The starting design is a 69-residue minibinder that rests two helices against its target, mammalian 6-pyruvoyl tetrahydrobiopterin synthase. All structures and binding outcomes described here are computed, not measured.

Target sequence: TMSTAGSGGRRWARVSRLVSFSASHRLHSNSLSNEENLKLFGKCNNPNGHGHNYKVVVTVHGEIDPVTGMVMNLTELKKYMEEAILKPLDHKNLDLDVPYFTGVVSTTENVAVYIWENLQKLLPVGVLYKVKVYETDNNIVVYKGE

Starting binder sequence: SRRLRRFRREAREYFVPNGRRALRAIGDPAELYRKMRAGVRQYARYKGVRLSEAQLDAIVQELFLEVLQ

Folding the sequences together gives this model.
């Protein structure tokens, strides 16, 4: 367990930033028959697809830098989120435009995993804490890399 | 030193689990090493521990090998 204040260390904090993107998709598994897909996914299996306005909250954690007062420069975090989330996903069909989803069903869970993996490729180990994805206000997934 | 030994123990506890999570995202071992090195450097600053580049690499190599096990 990491030591906190009173051990000679500096203060530690978690910082979150929110972005939104719009994308279309279809819930369809290549491992299931058409009948099984329709039964499992219902109207979300419509071959014409459907769309969501996703919200994504990224949380990083680390030391509050005593000189700058920041855990991470927000311009830098914004840049990472643009590369990891907006550039690959915004205004895309997840299944047709995003190679990752060729073999992975584009559930909210797998969108969260995808975003977490993209961010981890850009960030030092130990910095990325959580990715939270709102597919709708009522459909929410949290992924912590586990 | 005692301070360095304490740091190494704490870093292992923090970075081996986090490194394993990162390994699932980062397929390239060289890239994982670089991201672990960056993480350990930041952690050293947080703990107030000065590391030479050689000390940093020695620690990161040890942790990296454990992650890959």
């Amino acid at each position: 367990t990491m030591s906190t204040a009173g051990s000679g260390g500096r203060r530690w904090a978690r910082v979150s930033r929110l972005v939104s993107f719009s994308a279309s998709h279809r819930l369809h598994s290549n491992s299931l028959s058409n009948e099984e897909n329709l039964k499992l996914f219902g109207k979300c299996n419509n071959p014409n697809g459907h769309g969501h306005n996703y919200k994504v909250v990224v949380t990083v954690h680390g030391e509050i830098d005593p000189v700058t007062g920041m855990v991470m420069n927000l311009t830098e975090l914004k840049k990472y989120m643009e590369e990891a989330i907006l550039k690959p996903l915004d205004h895309k069909n997840l299944d047709l435009d995003v190679p990752y989803f060729t073999g992975v069903v584009s559930t909210t869970e797998n969108v969260a995993v995808y975003i977490w993996e993209n961010l981890q490729k850009l960030l030092p180990v130990g910095v990325l804490y959580k990715v939270k994805v709102y597919e709708t206000d009522n459909n929410i997934v949290v992924y912590k890399g586990e | 030193s005692r301070r360095l030994r304490r740091f190494r123990r704490e870093a292992r506890e923090y970075f081996v689990p986090n490194g394993r999570r990162a390994l699932r995202a980062i397929g390239d071992p060289a890239e994982l090493y670089r991201k672990m090195r960056a993480g350990v450097r930041q952690y050293a600053r947080y703990k107030g521990v000065r590391l030479s580049e050689a000390q940093l690499d020695a620690i990161v190599q040890e942790l990296f090998l454990e992650v890959l096990q």

On binder helix 1, Y14, F15 and N18 gather around target W12, H61, V125 and G126, while positions 21 to 26 meet the target's W116–K121 helix and C-terminal tail. On binder helix 2, K35, M36 and A38 line the target loop at P124 and V125, and Y46 lies against target R10, W12 and E63. Each round alters the template, meaning the best design so far.

## Round 1: Y14M

Problem: What happens when Y14 on binder helix 1 becomes methionine?

Solution: With Y14M the modelled interface deteriorates sharply, so the template stands. The tyrosine lies against target W12 and G126 and hydrogen-bonds to H61 and the G126 backbone. The variant cannot be placed reliably, plausibly because methionine has neither the ring nor the hydroxyl.

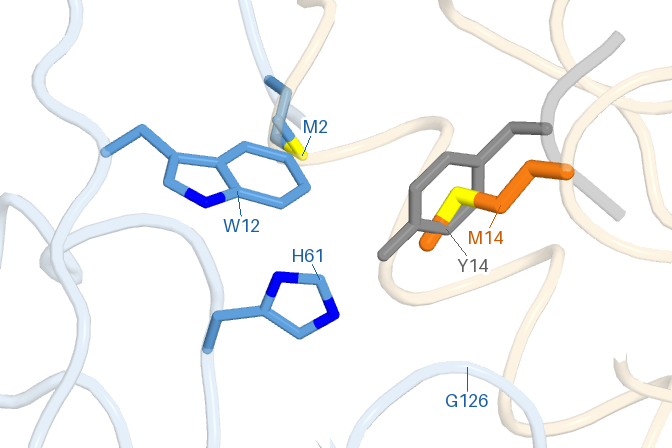
Y14M is shown with the old side chain in gray, the new one in orange, and target residues including W12, H61 and G126 in blue. Each close-up shows one of several predicted models, with close polar atoms joined by dashes; the text follows the consensus of the predictions, so the two can differ.

## Round 2: K35R and Y43W

Problem: How do K35R and Y43W fare together on helix 2?

Solution: The modelled interface deteriorates, and neither is kept. R35 retains the backbone bond to target V125, but hydrogen-bonds to the L122 backbone instead of K121 and loses lysine's packing against L122 and P124. W43 reaches target W12, where Y43 had no lasting contact, and binder Y46 and K47 pick up target D65 and E63, respectively. These gains apparently fail to offset the losses.

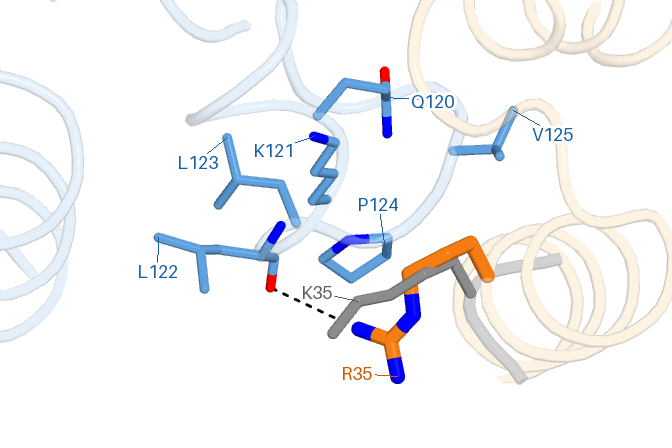
K35R appears beside target residues Q120 to V125.

## Round 3: F15P

Problem: What does proline do in place of F15 on helix 1?

Solution: F15P makes the modelled interface deteriorate severely and is dropped. Phenylalanine covers target V125, whereas the variant has no dependable binding position. Proline removes that hydrophobic cover and, lacking a backbone NH, probably disturbs the helix too.

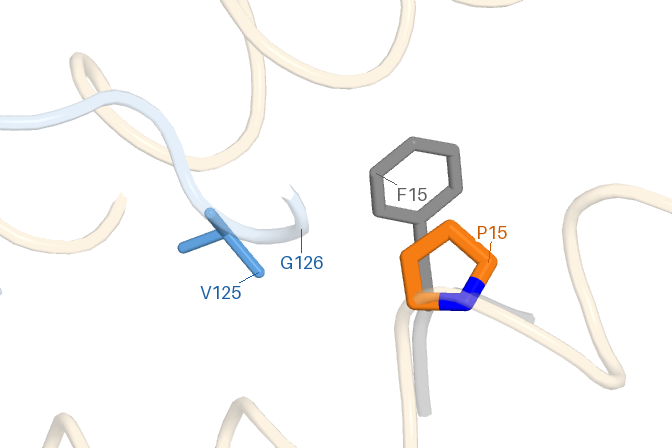
The F15P variant is laid onto the template's pose near target V125 and G126.

## Round 4: M36I

Problem: What follows from exchanging M36 on helix 2 for isoleucine?

Solution: Under M36I the modelled interface deteriorates, so methionine stays. Both side chains touch target V125, but binder Y14 loses its packing with target W12, as does binder R24 with target E146. The stiffer, β-branched isoleucine may shift how the helices sit.

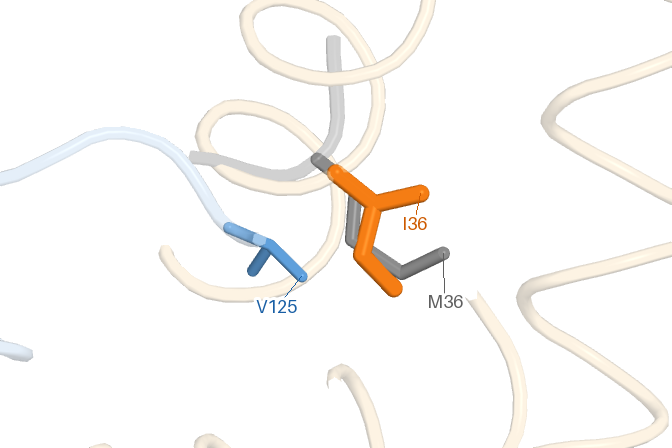
M36I is drawn with target V125.

## Round 5: F15A

Problem: How does the design respond to F15A on helix 1?

Solution: Its modelled interface deteriorates, and F15 remains. Alanine only grazes target V125. Binder Y14 also loses target W12 and H61, and binder R24 stops packing against target E146. The phenyl ring therefore seems to help seat the whole helix.

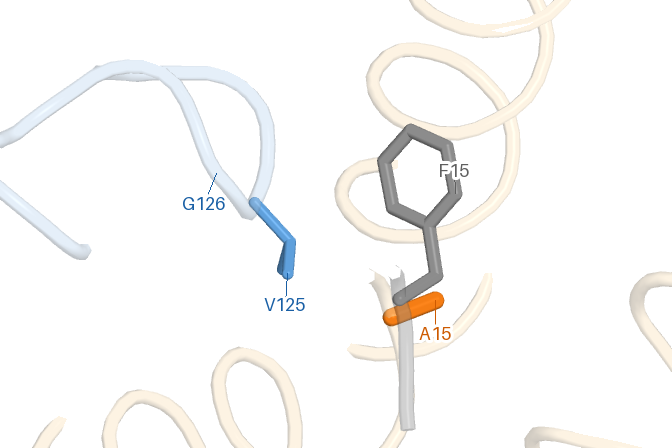
F15A is shown next to target V125 and G126.

## Round 6: F15W and G39P

Problem: What comes of pairing F15W on helix 1 with G39P on helix 2?

Solution: The modelled interface deteriorates greatly, and the pair is discarded. In the template, F15 rests on target V125 and G39 brushes P124 and V125; no reliable arrangement emerges for the variant. A larger ring could crowd the loop, or proline could distort helix 2, but their effects cannot be separated here.

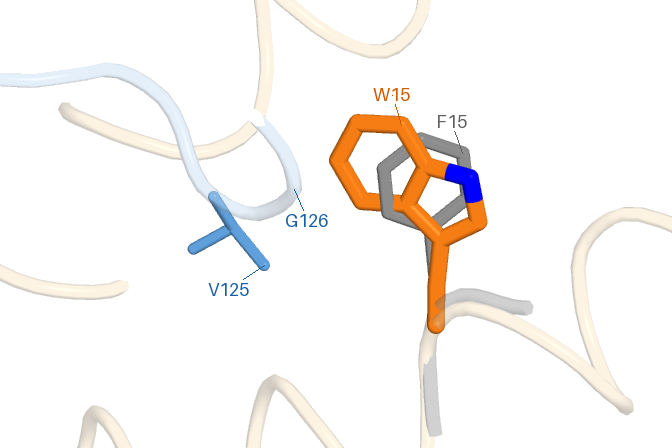
F15W is shown near target V125 and G126, with the variant superimposed on the template's pose.

## Round 7: G39D

Problem: What is the effect of aspartate at G39 on helix 2?

Solution: G39D causes a steep deterioration of the modelled interface and is set aside. Glycine just skims target P124 and V125, and the variant's placement is uncertain. A carboxylate probably finds too little room, and no charge partner, beside these nonpolar residues.

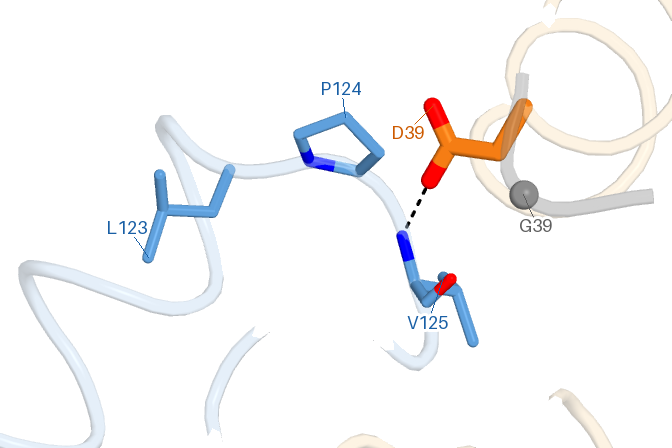
G39D appears with target L123, P124 and V125.

## Round 8: Y14Q and N18E

Problem: How do Y14Q and N18E, a turn apart on helix 1, work out?

Solution: Together they make the modelled interface deteriorate, leaving the template as it is. Q14 gives up tyrosine's contacts with target W12 and H61 and scarcely reaches G126. E18 keeps asparagine's packing against G126 and adds a hydrogen bond to its backbone, while binder Y46 gains a backbone hydrogen bond to target R10. Losing tyrosine is the likelier cost, given round 1, though it is not isolated.

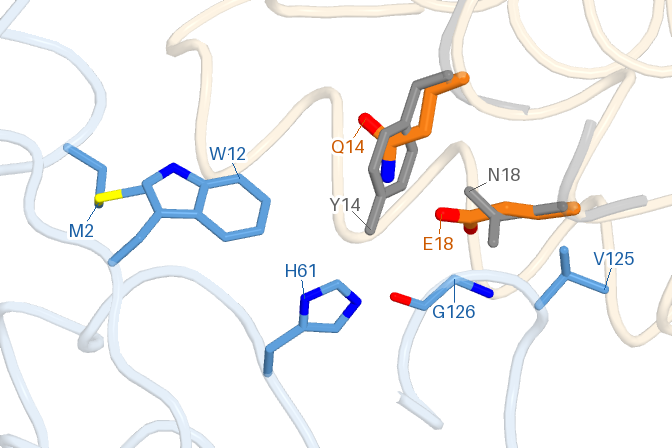
Y14Q and N18E are drawn among target W12, H61, V125 and G126.

## Round 9: K35R

Problem: What does K35R on helix 2 do alone?

Solution: The modelled interface deteriorates, so lysine is retained. Arginine again bonds to the backbone of target L122 instead of K121 and gives up packing against L122 and P124. Binder Y14 also loses its bond to target H61. The charge is unchanged, which suggests that lysine's slimmer shape matters here.

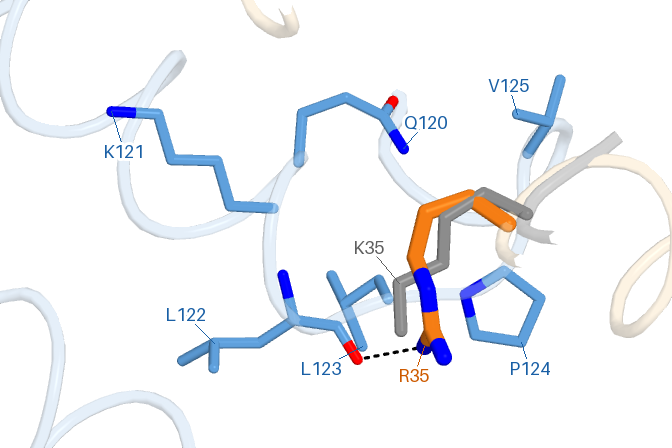
K35R is shown with target K121, L122, P124 and V125.

## Round 10: A25H

Problem: What happens if histidine replaces A25 on helix 1?

Solution: A25H brings a large deterioration in the modelled interface and is rejected. Alanine nestles against target E117 and Q120, but the variant finds no convincing position. The two helices probably approach too closely for an imidazole ring.

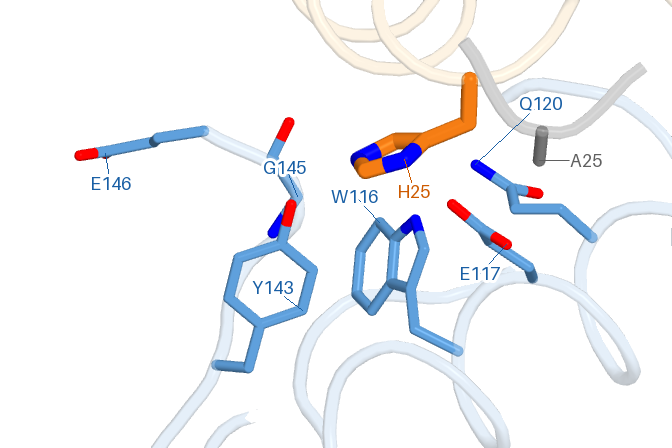
A25H appears near target W116, E117, Q120 and E146.

## Round 11: Y46R

Problem: How does arginine compare with Y46 on helix 2?

Solution: With Y46R the modelled interface improves, and this becomes the template. Tyrosine lay against target R10, W12 and E63. Arginine instead runs along E63, D65 and P66, forms a salt bridge with D65, and hydrogen-bonds to the backbones of E63 and V71. A long, positive hydrogen-bond donor seems well matched to this acidic patch. Binder K47 now packs and pairs with target E63, while sitting near the like charge of target R10.

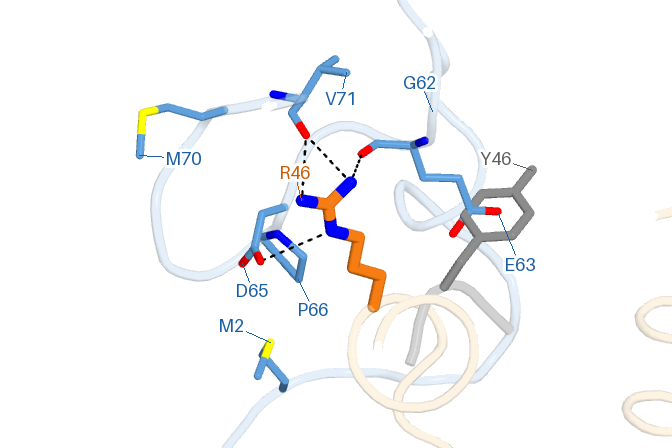
Y46R is drawn with target E63, D65, P66 and V71.

## Round 12: K47A

Problem: What results from shortening K47 on helix 2 to alanine?

Solution: K47A improves the modelled interface and is carried forward. Alanine hardly touches target R10 or E63, so both the salt bridge to E63 and the close approach to R10 disappear. Relief from that repulsion may be worth more than the lost ion pair.

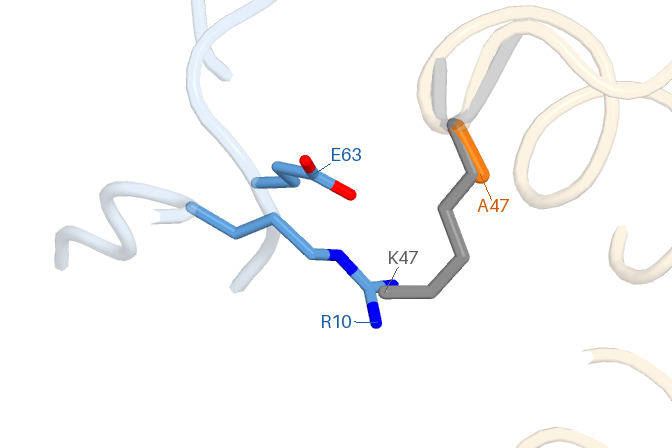
K47A is shown with target R10 and E63.

## Round 13: Y14E

Problem: How does glutamate perform in place of Y14 on helix 1?

Solution: The modelled interface deteriorates heavily with Y14E, and tyrosine stays. In this template Y14 contacts target W12 and G126 and bonds to the G126 backbone; the variant has no trustworthy placement. Charged glutamate can supply neither an aromatic face nor a side-chain hydrogen-bond donor, which likely explains the result.

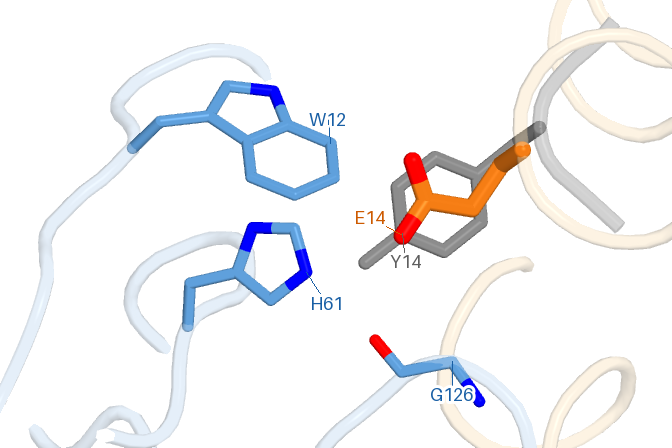
Y14E appears beside target W12, H61 and G126.

## Round 14: R46N

Problem: What changes when R46 on helix 2 becomes asparagine?

Solution: R46N makes the modelled interface deteriorate markedly, so arginine remains. Asparagine touches and hydrogen-bonds to target E63 but lacks arginine's links to D65, P66 and V71. Polarity alone appears insufficient without the reach and positive charge.

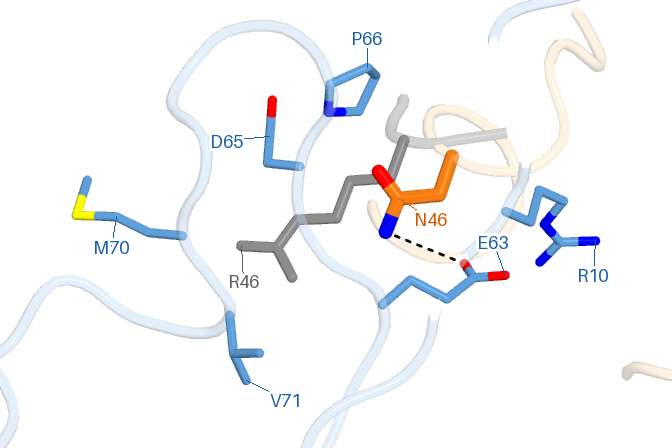
R46N is drawn near target E63, D65, P66 and V71.

## Round 15: N18W and A22V

Problem: What do N18W and A22V do together on helix 1?

Solution: The modelled interface deteriorates sharply, and both are dropped. N18 sits against target G126 and A22 against target Q120, whereas the variant cannot be positioned with confidence. Added bulk at either site might hold the helix away from the target.

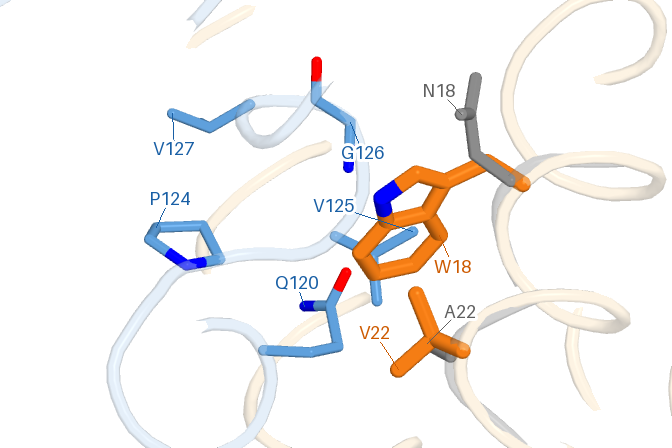
The variant carrying N18W and A22V is overlaid on the template's pose near target Q120, V125 and G126.

## Round 16: R41A and Q42L

Problem: Where do R41A and Q42L on helix 2 leave the design?

Solution: The modelled interface improves, and both substitutions enter the template. Position 41 has no persistent target contact before or after, L42 lacks glutamine's faint touch on target V127, and binder K35 loses its packing against target P124. The contacts do not explain the gain, and neither substitution can be credited alone.

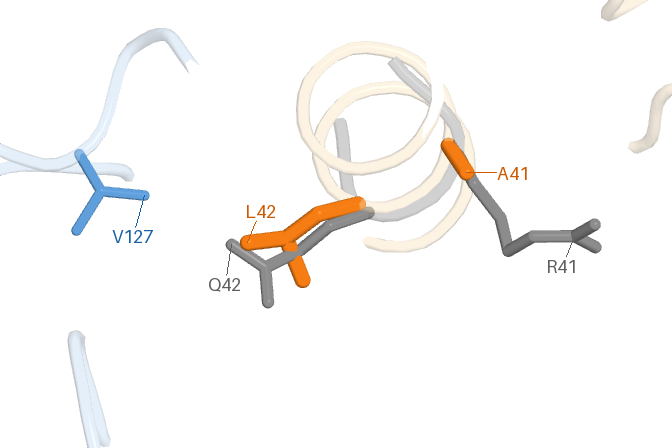
R41A and Q42L are shown with target V127.

## Round 17: L4I

Problem: What is the effect of L4I near the start of helix 1?

Solution: The modelled interface is essentially unchanged, and the template keeps leucine. Neither isomer engages the target steadily. Binder R21 gains packing against target W116, without evident benefit.

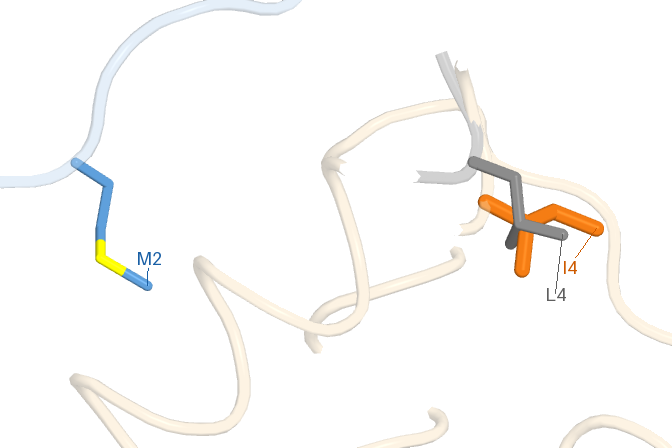
L4I is drawn with target M2.

## Round 18: N18Q and R46Y

Problem: How does N18Q on helix 1 combine with R46Y on helix 2?

Solution: A large deterioration of the modelled interface follows, and neither is adopted. Q18 touches target G126 as asparagine does. Y46 meets target E63 and D65 but lacks arginine's salt bridge, backbone bonds and P66 contact. Binder E10 and Y43 also lose their links to target R10, and binder Y14 leaves target W12. Round 14 makes the loss of arginine the likelier cause, though N18Q may contribute.

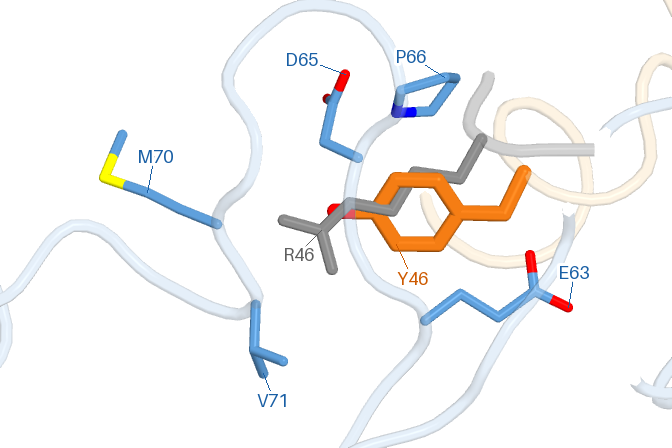
R46Y appears with target E63, D65, P66 and V71.

## Round 19: R50N

Problem: What happens when R50, in a binder loop, becomes asparagine?

Solution: With R50N the modelled interface holds about level, and the template stays. Neither residue makes lasting contact with the target, which may be why removing the charge matters little.

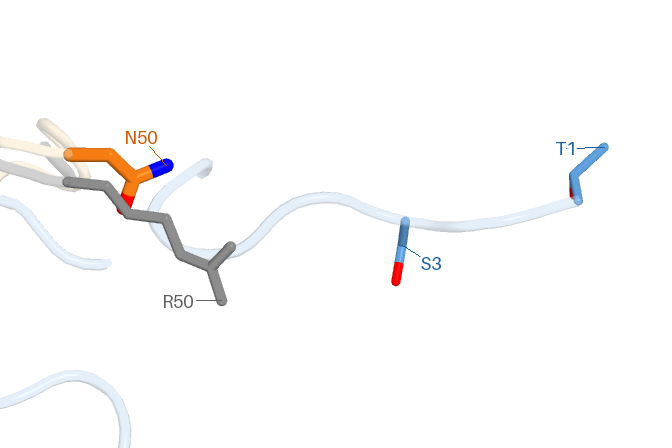
R50N is shown with target T1 and S3.

## What the predictions favor

The best design is the template from round 16, carrying R41A, Q42L, Y46R and K47A. Its modelled interface is greatly improved over the start and is predicted with confidence.

Final binder sequence: SRRLRRFRREAREYFVPNGRRALRAIGDPAELYRKMRAGVALYARRAGVRLSEAQLDAIVQELFLEVLQ

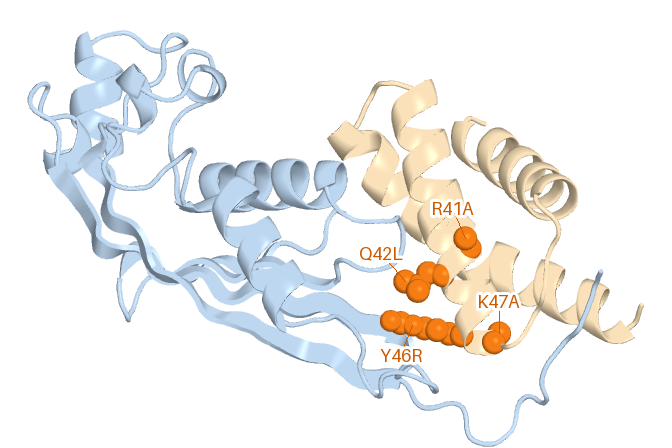
The whole final complex shows the target in pale blue and the binder in pale orange, with side chains that differ from the start as orange spheres.

Around target W12, H61 and the P124–G126 loop, the predictions favor binder Y14 for its ring and hydroxyl, F15 and unbranched M36 as hydrophobic cover for target V125, and lysine over arginine at position 35. Where the binder comes close to the target, they favor small residues, namely A25 and G39, with weaker evidence for keeping N18 and A22.

At the acidic patch of target E63 and D65, they favor a long, positive arginine at binder position 46, with alanine at 47 beside target R10. Binder A41 and L42 are favored as a pair for unclear reasons, while positions 4 and 50 tolerate the substitutions tried. The models argue against proline within the helices, losing the aromatic ring at 14 or 15, adding bulk or charge at the close approaches, and placing a positive side chain next to target R10.